# Mutating a minibinder against a VapC family toxin

The target is a type II toxin-antitoxin system VapC family toxin from Bacteroidota.

Target sequence: MYLLDTHTLLWYLEENAQLSPKVKKLIEHRICFVHIASFWEIAIKVSIGKLALTYTIDQMIAQLRKEAITILPISEKAIEVVKTLPLHHRDPFDRLLIAEAITQNYILLSIDIQIDPYPVQRIW

Starting binder sequence: SNESWEDIVDKAANQFSPENRKLALKIVKDNMKKYGIDKAESAEELVRALMRLLAEHEDLSSEGKYALKMLILEIMKNVGVTVDNQ

The predicted pose of the binder on its target:
């Protein structure tokens, strides 16, 4: 089972050419998840002018539901993992996604090679 | 459990709208021999077979992929199965 990071989520919903064709096919043909923390990160970036969207967050969520892509809550196990997670990656949103992928044995769909030092599988 | 793959699928699909139930059951029936669904002896084997169907079937409509994904998710929820990403 697969977990999208925030950039992968945005590129998928926008049909952006930066999304690798391999990752697009996986999202269409596999059981995939998105984390609620990605929407929190998006909301913050929009509010501070770092991201411009043509969609609402509600529209993004509705589209994910139409594709049977489940939005995960924050898990208590992931919070404990974040506490001891090595500091290869410092972004609090990405650290939580990495922790969720470790605890649940998800494969991360992410372009970010900074994830590779962690005990998690990454595909791009 | 001695629950058959058919009972497991039917219980999960009963949670869907009539249209999604019909579509999910048709997809399983049409593909059960090709993907070994009809030979599954456990819920874990059934989920793996359905995941192979989802991954390898190139002609499913968007509605078909949705119905099959919902079926897999509902089975996993109902039986408490977690399968490796293979």

All structures and binding changes here are computed predictions, not laboratory measurements.

1. Q: What do L54K in the binder's third helix and Y66F in its fourth do together? A: The mutant scores far below the starting design, which remains the working design. Originally, L54 rests against target H29, R30 and I31, and Y66 against target K66 and A68. The mutant cannot be placed reliably on the target. A lysine beside target R30 may bring unwelcome positive charge, but the two mutations cannot be judged separately.

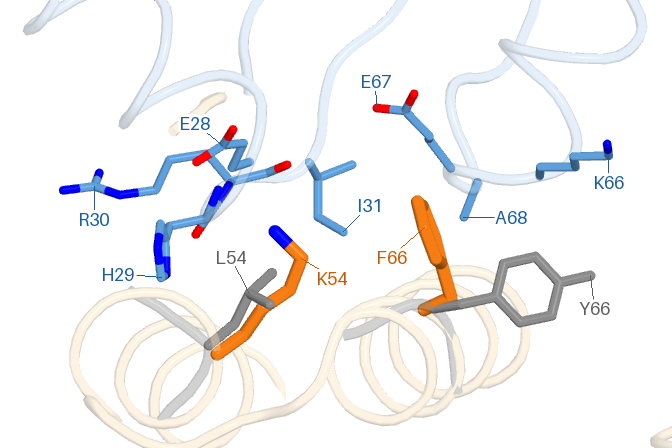
L54K and Y66F overlaid on the earlier pose near target H29, R30, I31, K66 and A68, with old side chains gray, new ones orange and target residues blue. These views use one predicted model apiece and draw its polar contacts as dashes; a bond that most other predictions lack is treated as absent in the text.

2. Q: How does N85S, in the binder's tail, fare? A: It is predicted to be tolerated, with no real change, and is not kept. N85 hydrogen-bonds to the backbone of target M1 and N105 and touches I107. Serine holds only M1, and binder K69 also loses a bond to the backbone of target E67. The lost contacts appear dispensable.

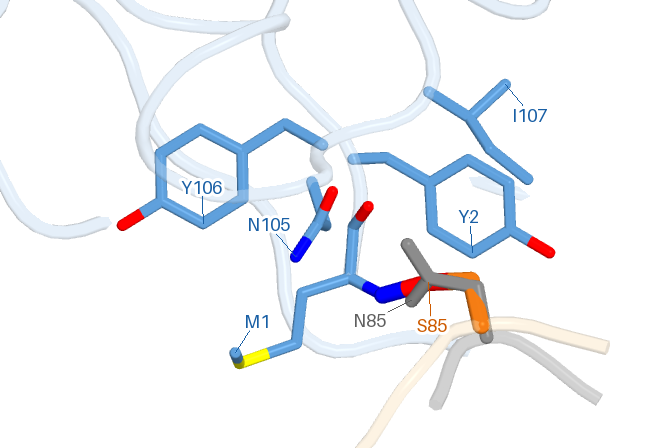
N85S beside target M1, N105 and I107.

3. Q: What about L54H alone? A: The calculation strongly disfavors it, so the leucine stays. Its contacts with target H29, R30 and I31 give way to an uncertain binding arrangement. A flat, polar ring is probably a poor substitute for a branched hydrocarbon against that stretch.

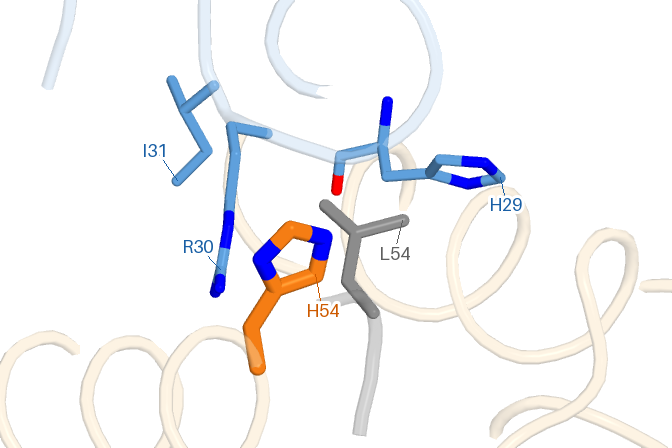
L54H with target H29, R30 and I31.

4. Q: What follows from M70R, in the binder's fourth helix? A: This mutant scores above the working design and takes its place. Methionine and arginine both lie against target A68, while two hydrogen bonds disappear: binder K69 to the backbone of target E67, and binder N85 to that of target N105. These contacts do not explain the gain.

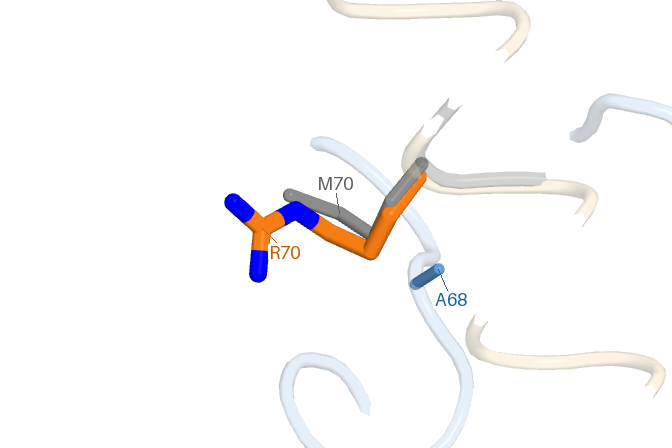
M70R next to target A68.

5. Q: How do K65E and L73A, both in the fourth helix, affect the design? A: They are predicted to be very damaging and are discarded. Binder K65 touches target H29, and L73 covers target I31 and F33, but the mutant has no well-defined position on the target. Alanine would leave that hydrophobic patch less covered, and glutamate reverses a charge. Either could be responsible.

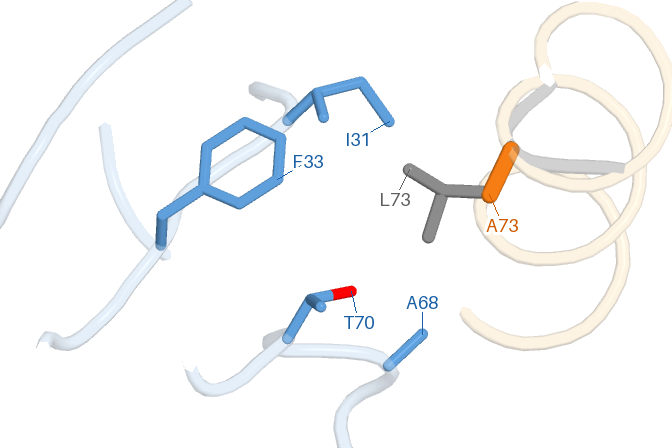
L73A superimposed on the earlier pose, with target I31 and F33.

6. Q: What is the effect of pairing K69Q with R70I? A: The pair is far inferior by the score and is dropped. Binder K69 hydrogen-bonds to the backbone of target I27 and E28 and lies along I31 and A68, while binder R70 also touches A68. No dependable complex emerges for the mutant. Lysine's positive tip suits the carbonyl oxygens exposed at the end of a target helix, and the shorter, neutral glutamine may not replace it, though R70I could contribute too.

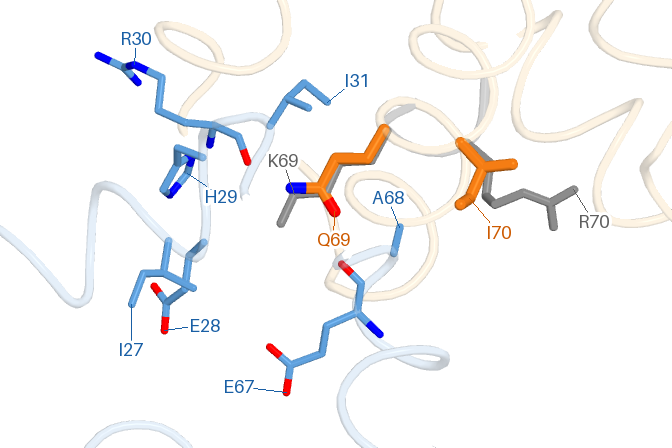
K69Q and R70I on the earlier pose, near target I27, E28, I31 and A68.

7. Q: And K69Q combined with K65N? A: This mutant also scores far below the working design, which stands. With the binder's placement uncertain, neither the contact from its position 65 to target H29 nor the bonds from 69 to target I27 and E28 can be confirmed. K69Q is common to this mutant and the previous one, making it the likely culprit without isolating it.

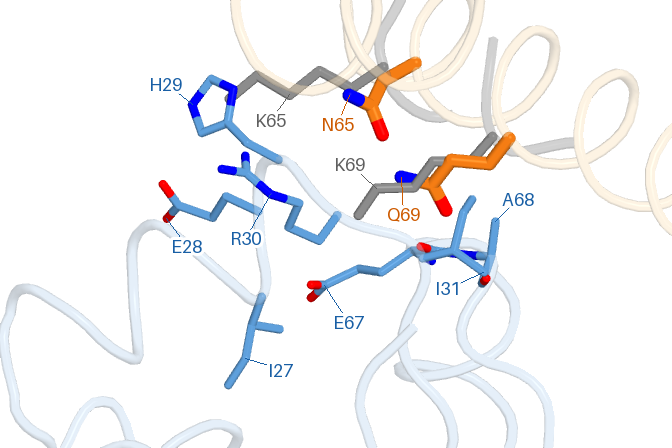
K69Q and K65N on the earlier pose, with target I27, E28, H29 and I31.

8. Q: What happens with two aromatic side chains, M76F in the fourth helix and N85W in the tail? A: The calculation heavily disfavors them, and neither is kept. Both original residues touch target M1. Phenylalanine loses that contact, while tryptophan keeps its own but lacks asparagine's hydrogen bond to the M1 backbone. Bulky rings may fit poorly around the target's N-terminus, though each one's share is unknown.

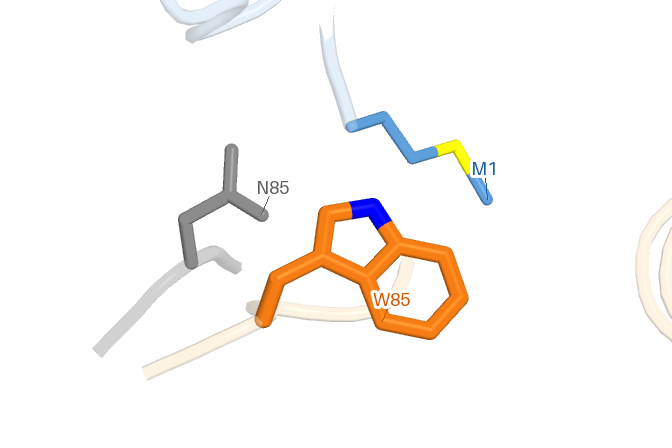
N85W at target M1, with the old binder laid onto the new pose.

9. Q: How does A55N, in the third helix, compare? A: It is inferior by the score, so alanine remains. Both side chains touch target R30, and asparagine adds a hydrogen bond to it. However, neighboring binder L54 loses contact with target H29. The new bond apparently does not make up for disturbing the leucine.

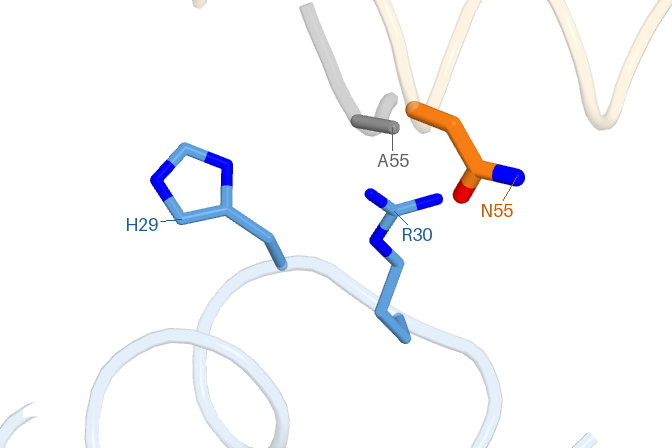
A55N beside target H29 and R30.

10. Q: What does V83I do in the binder's tail? A: The score is essentially unchanged, and the mutation is not adopted. Valine and isoleucine each only graze target M1, so an extra carbon has little to act on. Binder N85 regains its bond to the backbone of target N105, with no evident benefit.

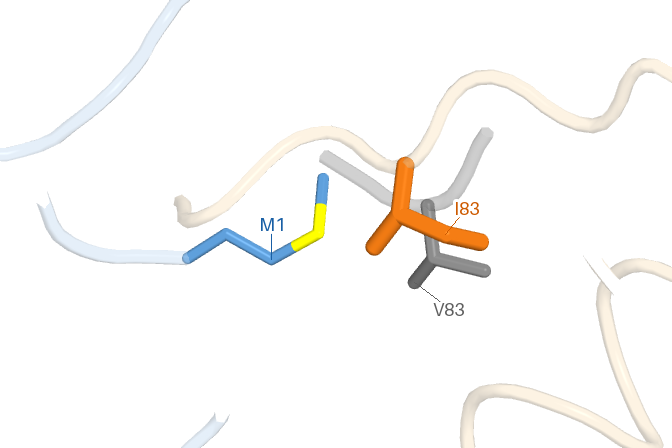
V83I near target M1.

11. Q: What comes of K69L together with N85V? A: The combination is predicted to be severely damaging and is set aside. The originals bond to the target backbone, K69 at I27 and E28 and N85 at M1. Neither hydrocarbon side chain can do that, and the mutant finds no convincing docking position. Suspicion falls on K69L, although serine's acceptability at 85 does not clear valine.

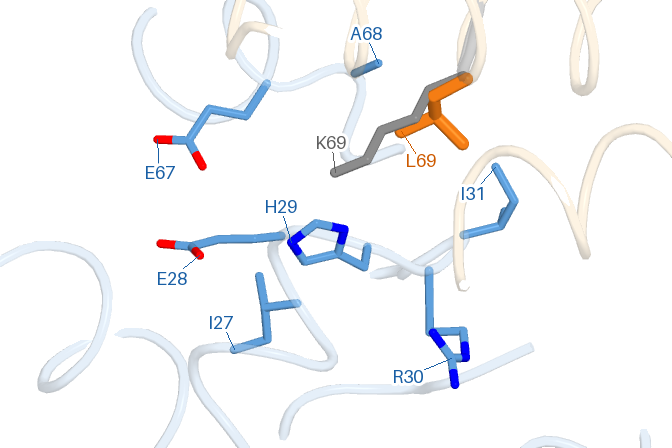
K69L overlaid on the earlier pose, with target I27, E28, I31 and A68.

12. Q: What is the result of L54S? A: It scores far below the working design, which keeps its leucine. Here L54 touches target H29, R30 and I31, and its backbone hydrogen-bonds to H29. Serine could in principle preserve a backbone bond, yet the complex becomes uncertain, suggesting that the nonpolar side chain is what matters.

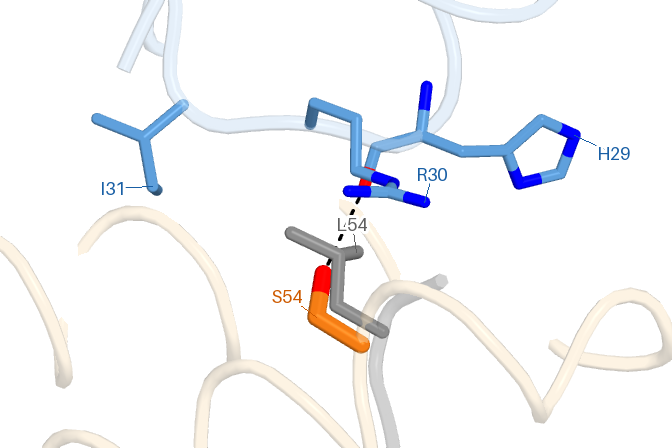
L54S with target H29, R30 and I31.

13. Q: How do the neighboring fourth-helix mutations K65L and Y66V fare? A: They are predicted to be advantageous, and both join M70R in the working design. Binder L65 keeps the lysine's contact with target H29. Binder V66 touches target E67, whereas tyrosine touched target K66 and A68. Meanwhile, binder R70 leaves A68 and gains a hydrogen bond to the backbone of target R65. The smaller valine may give the arginine room, or leucine may suit the histidine ring better, but the credit belongs to the pair.

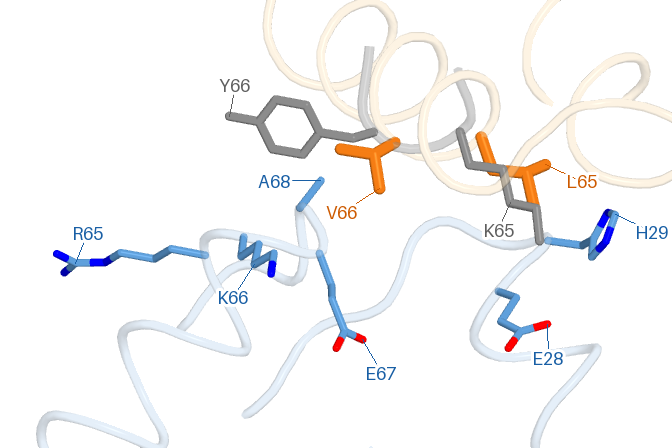
K65L and Y66V near target H29, R65, K66, E67 and A68.

14. Q: What about an acidic residue, with L54D? A: The mutant is strongly disfavored by the calculation and is not retained. Aspartate might seem a partner for target R30, but no trustworthy arrangement replaces leucine's contacts with H29, R30 and I31. Histidine, serine and aspartate all point to a need for hydrophobic bulk here.

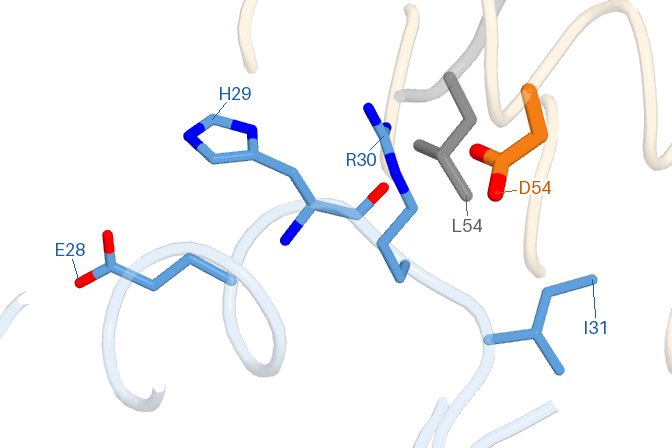
L54D alongside target H29, R30 and I31.

15. Q: What do L65A and K69L do in combination? A: They are far inferior by the score, and the working design stays. Alanine offers target H29 less surface than binder L65 does, and leucine cannot make binder K69's bonds to the backbone of target I27 and E28. The binder's placement is again unresolved. Every mutant lacking K69 has fared this way, though each carries a second mutation.

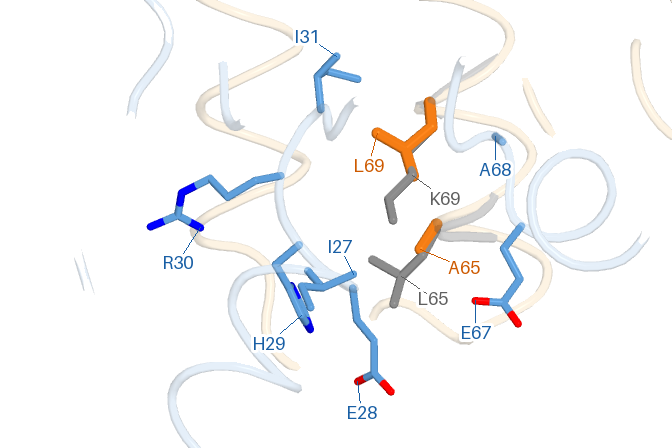
K69L and L65A on the earlier pose, near target I27, E28, H29 and I31.

16. Q: What changes with R70W? A: It scores below the working design, so arginine is retained. Binder R70 now hydrogen-bonds to the backbone of target R65 and K66. Tryptophan leans against target R65 and A68 but makes neither bond. In this setting, a long, charged hydrogen-bond donor seems more useful than a broad ring.

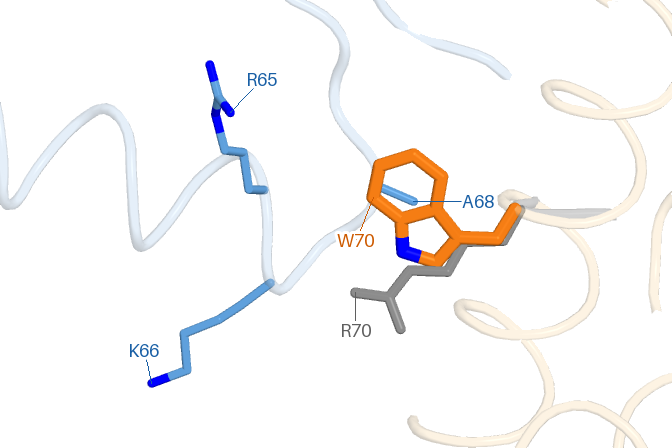
R70W with target R65, K66 and A68.

17. Q: What of L23I in the binder's second helix with H57D in the loop after its third? A: The pair is predicted to be tolerated but no better, and is left out. Position 23 has no lasting contact with the target, and either residue at 57 only brushes target H29. A salt bridge appears between binder E58 and target K25, without a noticeable payoff.

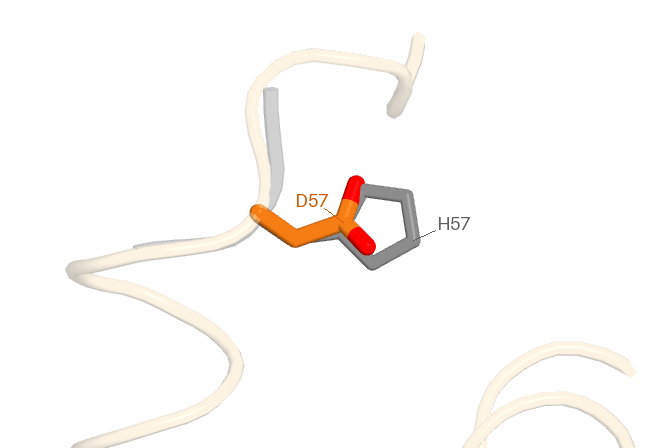
H57D, with no target residue close enough to be drawn.

18. Q: And L23I by itself? A: It scores level with the working design and is not carried forward. Neither side chain engages the target consistently. Elsewhere, binder M51 picks up target M1 and binder A55 lets go of target R30, with no net effect.

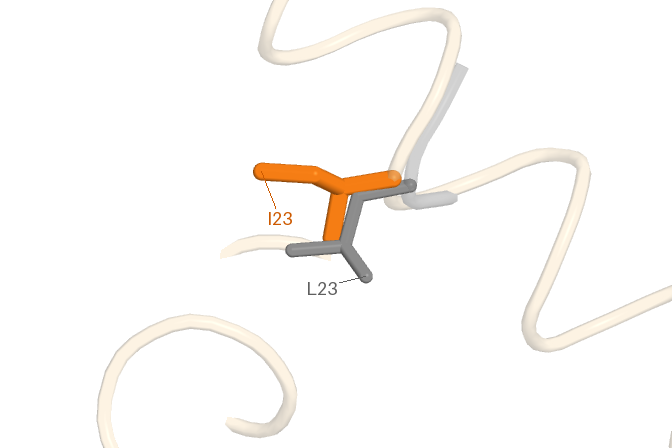
L23I, with no target residue near enough to show.

19. Q: What does S62K do in the fourth helix? A: The calculation neither favors nor disfavors it, and serine stays. The long, charged lysine makes no more of a persistent target contact than serine does. Binder M51 gains a contact with target I31, to no apparent advantage.

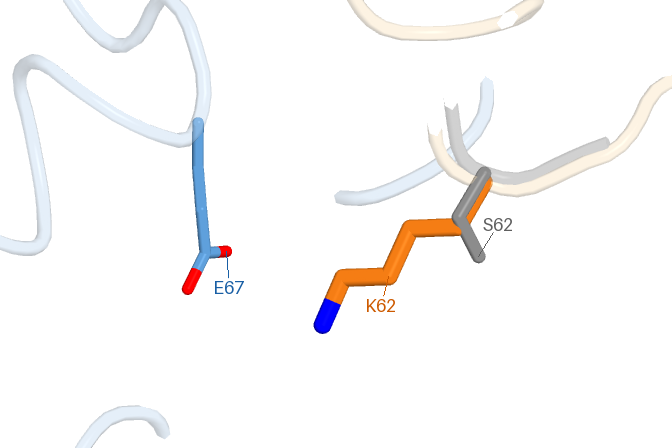
S62K near target E67.

The best design is mutant 13, carrying K65L, Y66V and M70R. It scores far above the start, and its interface is predicted with confidence.

Final binder sequence: SNESWEDIVDKAANQFSPENRKLALKIVKDNMKKYGIDKAESAEELVRALMRLLAEHEDLSSEGLVALKRLILEIMKNVGVTVDNQ

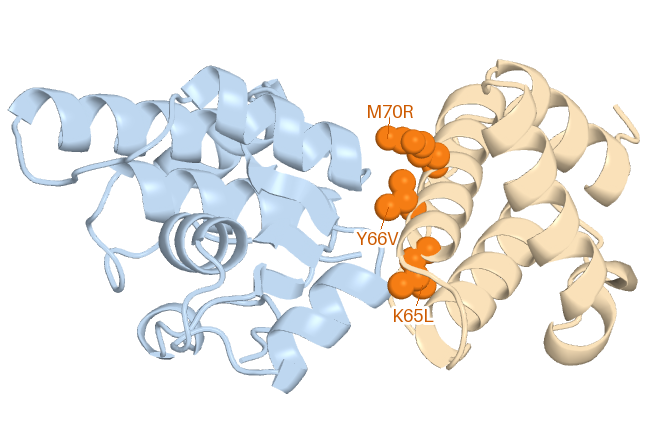
The final complex, with the target pale blue, the binder pale orange and side chains that differ from the start as orange spheres.

The predictions favor a binder that covers target H29, R30 and I31 with nonpolar side chains. Leucine at binder position 54 has the clearest support, since every polar or charged replacement is heavily disfavored. Beside it, small A55 is preferred to asparagine. Binder I72 and L73 also cover target I31, with L73 reaching F33, though neither is tested alone.

The calculations also favor long, positive side chains that reach the target's backbone at its helix ends: binder K69 for target I27 and E28, and binder R70 for target R65 and K66. The case for K69 rests on double mutants, while R70 outscores both methionine and tryptophan in single swaps. Nearby, the aliphatic pair L65 and V66 is favored against target H29 and E67.

At target M1, the predictions support binder M76 with a small polar residue, asparagine or serine, at 85, and disfavor making both aromatic. The substitutions tried at peripheral binder positions 23, 57, 62 and 83 make little difference. Above all, the predictions argue against giving up L54 or K69, or trading a well-seated hydrophobic contact for an extra hydrogen bond.